The target is a DUF86 domain-containing protein from Methanomicrobiales.

Target sequence: MKTPRSTLDYLDDILDAAGKIEIFTRGMSYEEFSGDDKTIYAVTRALEVIGEATKCIPHQVRERYPSLPWSEMAGMRDKLIHAYFGINRAIIWRTIRDDIPPLRSAVQCLLGDLAAEETGD

Starting minibinder sequence: SDEEVEELYQEFYKEALAEAEAIAKAAGQANALINLYVRWTIVNKFDKMYENGEISKEILDKIYDRIAQ

All structures and binding outcomes here are computational predictions, and none has been measured experimentally.

## Mutant 1: W40K

W40, on binder helix 2, lies against target E72, K79, L80, I91 and T95 and hydrogen-bonds to T95. Its replacement by lysine is predicted to be harmful, and the starting design remains the current lead. The mutant cannot be placed reliably on the target. A slender, charged side chain probably cannot fill the largely nonpolar site that the indole occupies.

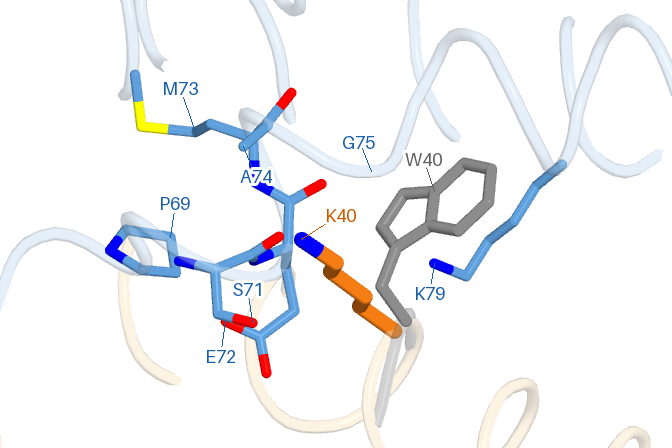
W40K overlaid on the earlier pose near target P69, E72, M73 and K79, with the old side chain gray, the new one orange and target residues blue. Throughout, dashed lines are the polar contacts of just the one model drawn; the text goes by what most predictions agree on, which may be fewer bonds.

## Mutant 2: Q29A

Binder loop residue Q29 hydrogen-bonds to the backbone and side chain of target S67. Truncation to alanine is predicted to be harmless but is not retained. A29 still touches S67, while binder W40 gains target M76 and loses its bond to T95. The glutamine's hydrogen bonds appear dispensable in this background.

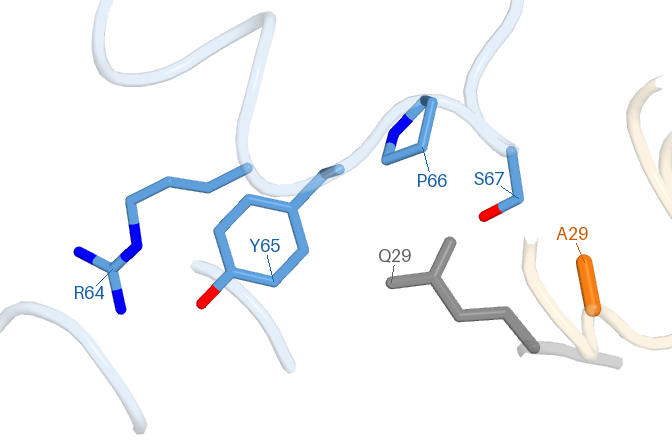
Q29A beside target R64, Y65, P66 and S67.

## Mutant 3: N31S/K45Y

Neither N31 nor K45, both on binder helix 2, contacts the target consistently. The mutant scores about level with the current lead and is set aside. The new residues also stay out of the interface, which may explain the tolerance.

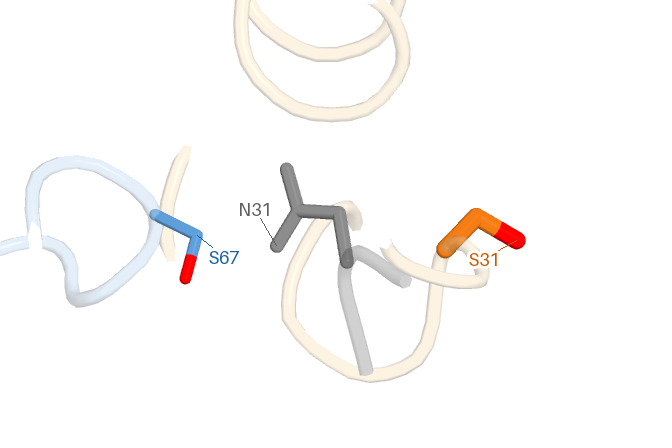
N31S near target S67.

## Mutant 4: I42L

I42, on binder helix 2, has no persistent target partner. Leucine is expected to enhance affinity, and this mutant becomes the current lead. L42 has no partner either, but binder W40 gains packing with target M76 and loses it with T95, and binder R39 is no longer near the like-charged target R94. The benefit may be indirect, perhaps reflecting leucine's greater helix propensity.

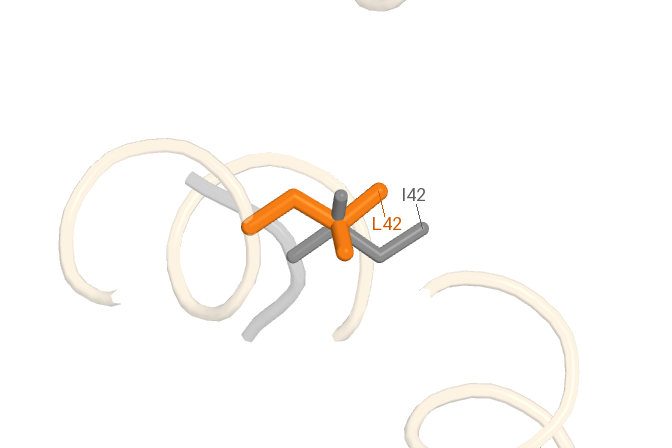
I42L, with no target residue near enough to show.

## Mutant 5: A27S

A27, on binder helix 1, grazes target P66 and S67. Serine leaves predicted binding essentially unchanged and is not kept. S27 rests against S67, and binder W40 adds target L80. This edge position seems to accept either small side chain.

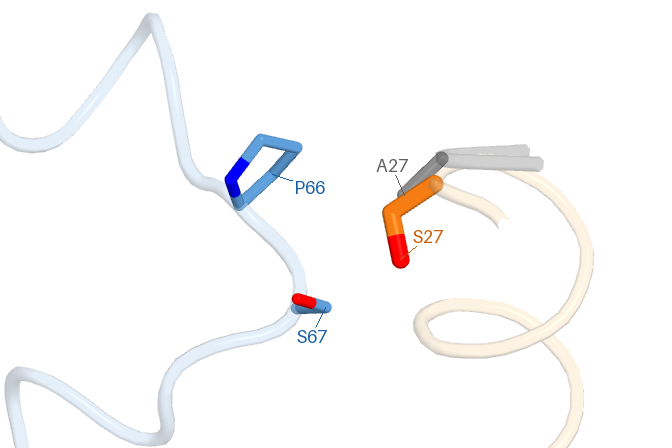
A27S beside target P66 and S67.

## Mutant 6: T41V

T41, on binder helix 2, hydrogen-bonds to target E72. The valine mutant is predicted to bind more tightly and is carried forward. V41 retains only van der Waals contact with E72. Binder I23 gains target P66, and binder L33 moves from target P69 and L103 to Y65 and S67. Valine preserves threonine's branched shape, so the adjusted packing may outweigh a hydrogen bond that water could also supply.

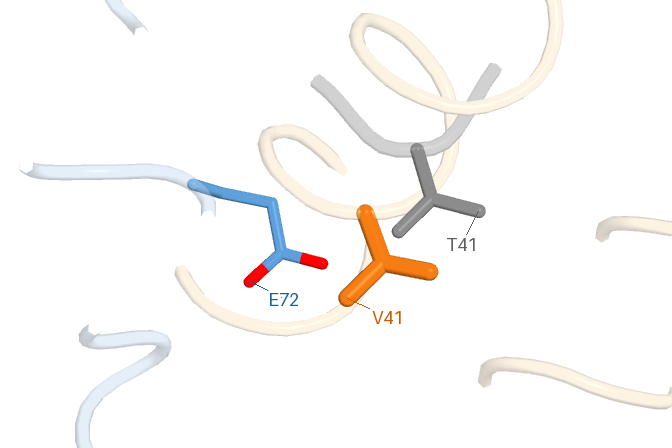
T41V next to target E72.

## Mutant 7: Q29Y/L36H/V41R

In the current lead, Q29 hydrogen-bonds to target R64 and S67, L36 meets target P69, D99 and L103, and V41 touches target E72. The triple mutant scores far below the lead and is discarded. In an altered pose, Y29 touches S67 without hydrogen bonding, H36 bonds to D99, and R41 hardly reaches E72. Binder I23 loses target P66, and binder L33 leaves target Y65 and S67. This displacement probably contributes, although this mutant alone cannot identify the mutation responsible.

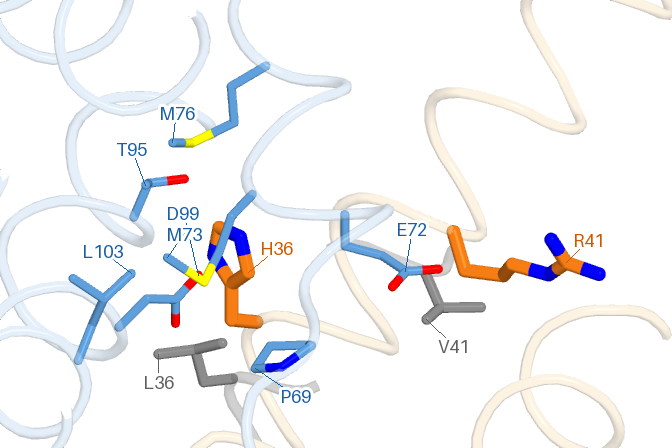
L36H/V41R with target P69, E72, M76, D99 and L103.

## Mutant 8: Q29Y

Tyrosine alone now replaces binder Q29, which lies against target Y65 and bonds to the backbone of R64 and S67. The mutation is expected to reduce affinity sharply and is rejected. Y29 lies along target S67, L68 and P69, and the binder moves, with I23 and L33 losing the same partners as in mutant 7. Q29Y thus suffices for a large penalty. Because alanine is tolerated in the starting design, the ring's bulk is a likelier cause than the missing hydrogen bonds alone.

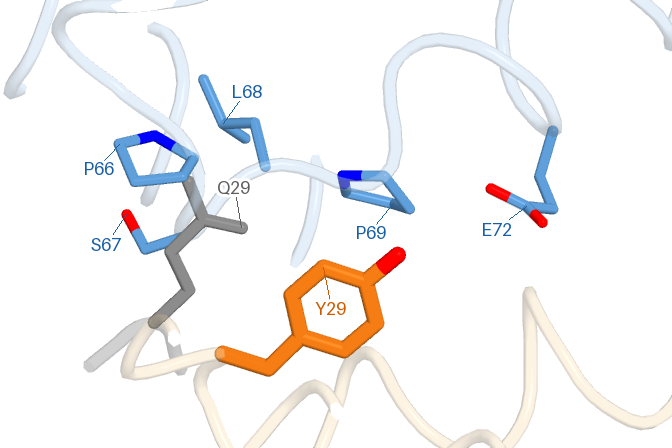
Q29Y near target P66, S67, L68 and P69, with the earlier binder overlaid on the new pose.

## Mutant 9: L33F/L36K/V43E

On binder helix 2, L33 contacts target Y65, S67, L68, P102 and A106; L36 contacts target P69, D99 and L103; and V43 contacts target I91. The mutant underperforms severely in silico and is dropped. No reliable binding mode emerges. Crowding at position 33 and burial of charge at 36 and 43 are plausible causes, but they cannot be separated.

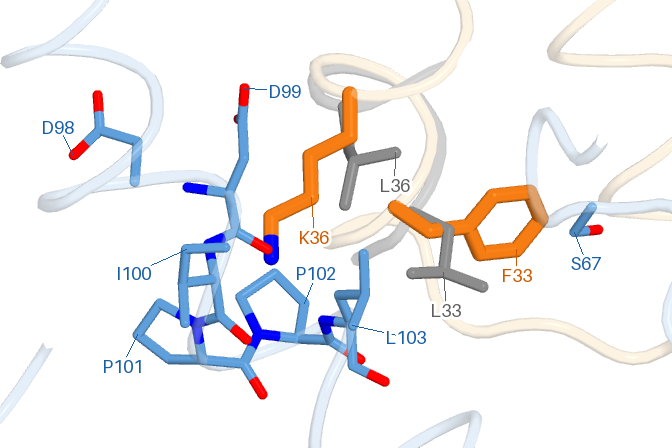
L33F/L36K overlaid on the earlier pose near target S67, D99, P102 and L103.

## Mutant 10: Y37I

Y37, on binder helix 2, rests on target P69. The isoleucine mutant is predicted to bind more weakly, so tyrosine stays. I37 still touches P69, but binder I23 loses target P66, binder L33 loses target Y65 and A106, and binder E19 approaches the like-charged target E72. An aromatic face may suit the proline better and help hold neighboring contacts in place.

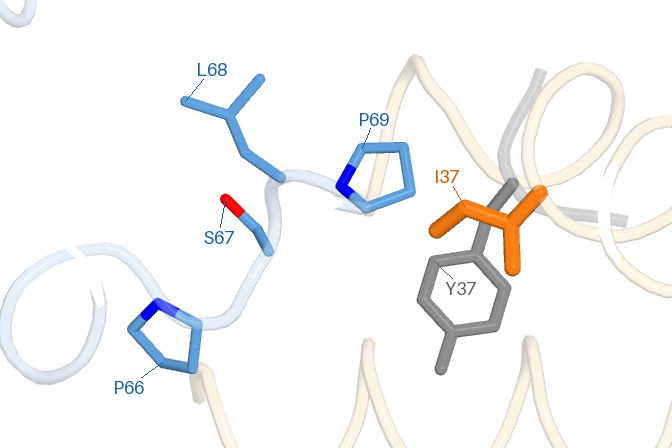
Y37I beside target P66, S67, L68 and P69.

## Mutant 11: Q69R

The binder's C-terminal Q69 forms a backbone hydrogen bond with target R94. Arginine is predicted to be harmless and is not adopted. R69 only brushes R94, while target K79 loses a salt bridge to binder D47 and gains contact with binder V43. The terminal side chain probably matters little.

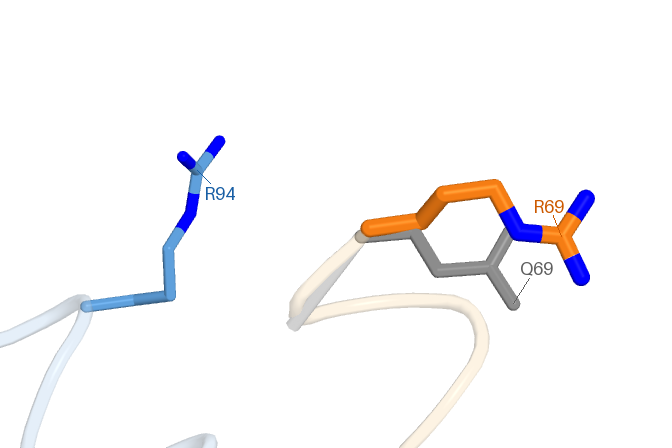
Q69R near target R94.

## Mutant 12: V41T/N44D

V41 and N44, on binder helix 2, both touch target E72. The double mutant scores below the current lead and is not kept. T41 recovers its hydrogen bond to E72 and D44 forms a salt bridge with target K79, yet the contacts that binder I23 and L33 gain in mutant 6 disappear. The reversion may therefore explain the decline, leaving the effect of N44D unresolved.

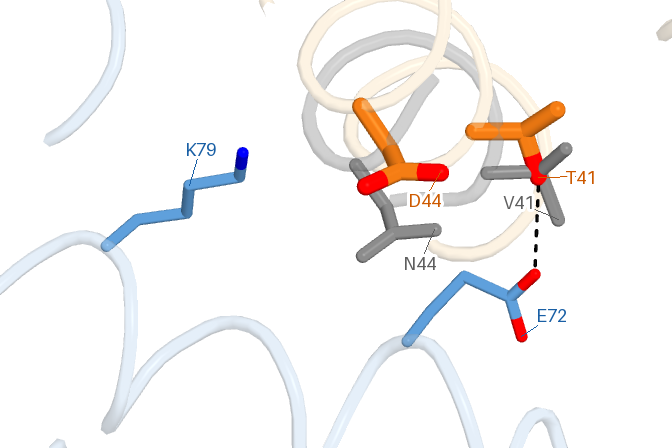
V41T/N44D with target E72 and K79.

## Mutant 13: S1G/E21K

S1, at the binder's N terminus, and E21, on helix 1, lack stable target contacts. The paired mutations are predicted to be helpful and enter the current lead. Neither new residue engages the target, although binder Y64 gains a hydrogen bond to the backbone of target K79. The contacts do not reveal how either mutation contributes.

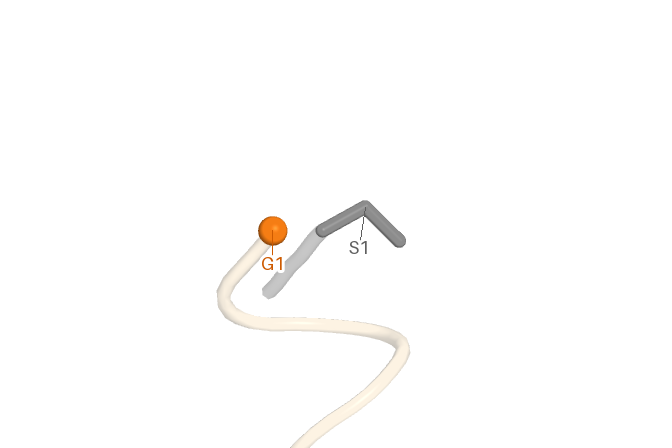
S1G, with no target residue near enough to show.

## Mutant 14: N31S/V43I/D47Y

On binder helix 2, N31 has no regular partner, V43 meets target M76, K79 and I91, and D47 forms a salt bridge with target K79 and a hydrogen bond with H82. The mutant outperforms the current lead in silico and replaces it. S31 remains unengaged, I43 sits against target M76, L80 and I91, and Y47 lies against K79 without the former polar bonds. Better nonpolar packing at 43 or 47 is plausible, but no mutation is isolated.

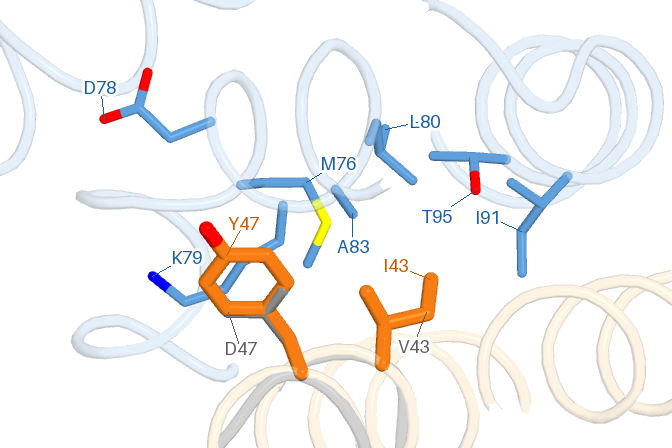
V43I/D47Y among target M76, K79, L80 and I91.

## Mutant 15: I43V/N44S

Binder I43 contacts target M76, L80 and I91, and binder N44 touches target E72. The mutant scores on a par with the current lead, which is retained. V43 keeps the same partners, and S44 hydrogen-bonds to target K79. Either isoleucine's extra carbon matters little or serine compensates for its removal.

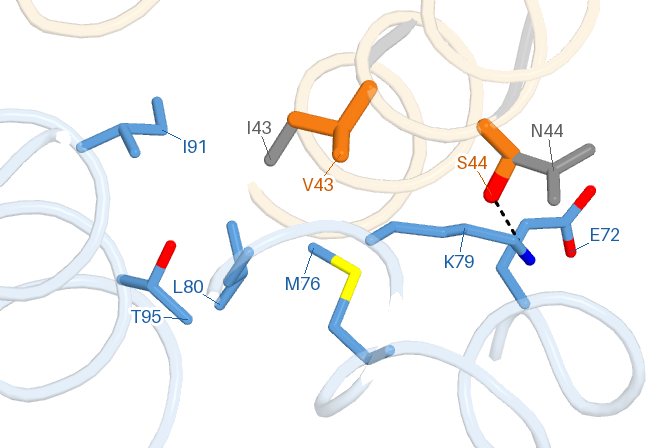
I43V/N44S with target E72, M76, K79, L80 and I91.

## Mutant 16: A32S

A32, on binder helix 2, makes marginal contact with target P102. Serine is expected to leave affinity about the same and is not carried forward. S32 is equally peripheral, so its hydroxyl probably has little to gain or lose.

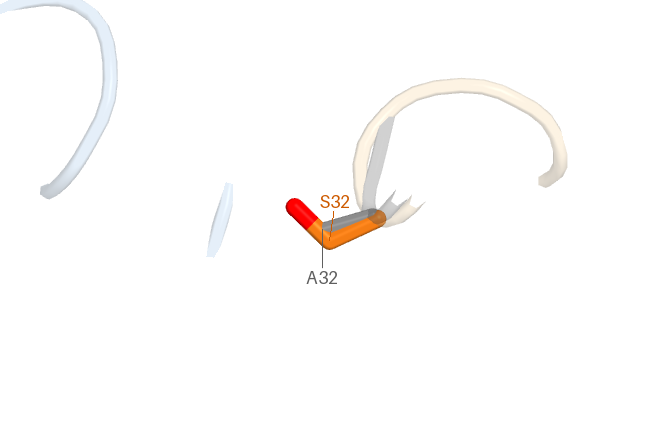
A32S, with no target residue near enough to show.

## Mutant 17: D61E

D61, on binder helix 3, hydrogen-bonds to target N88. Glutamate is predicted to be harmless, and the current lead stands. E61 preserves the bond and also reaches target F85, suggesting that either length of acidic side chain serves.

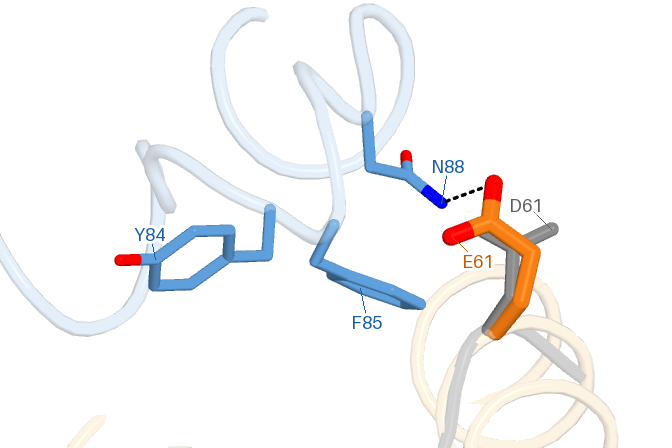
D61E beside target Y84, F85 and N88.

## Final design

The best design is mutant 14, which carries S1G/E21K/N31S/T41V/I42L/V43I/D47Y. It scores far above the starting design, and its interface is predicted with confidence.

Final sequence: GDEEVEELYQEFYKEALAEAKAIAKAAGQASALINLYVRWVLINKFYKMYENGEISKEILDKIYDRIAQ

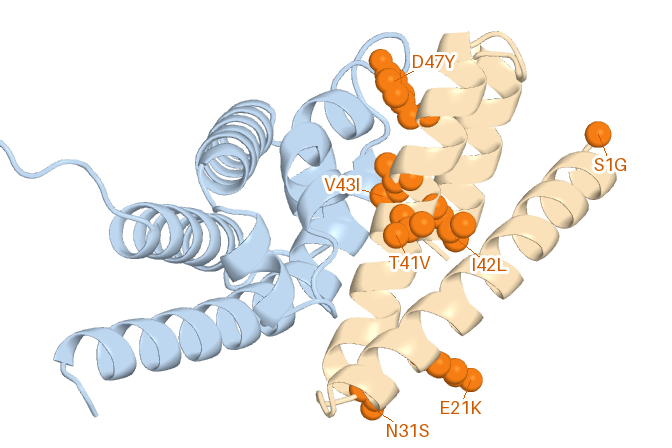
The final complex, with the target pale blue, the binder pale orange and side chains that differ from the start as orange spheres.

## What the predictions favor

The predictions favor a largely hydrophobic face on binder helix 2. At its center is a large aromatic, W40, which in the final model lies among target P69, E72, M73, M76, T95, I100 and L103 and hydrogen-bonds to D99. Around it, the favored binder residues are leucines at 33 and 36, an aromatic at 37 against target P69, valine rather than threonine at 41, and isoleucine or valine at 43 against target M76, L80 and I91. Leucine is preferred at 42 despite its lack of steady contact.

At the margins, binder Q29 bonds to target R64 and S67, binder R39 pairs with target D99, and binder Y47 covers target K79. On binder helix 3, either acid at 61 bonds to target N88, while Y64, I67 and A68 meet target I91.

The predictions argue against lysine at binder position 40, a bulky ring at 29 and isoleucine at 37, and against enlarging 33 while placing charges at 36 and 43. They also disfavor added polar bonds that come at the expense of packing against target Y65, P66 and S67.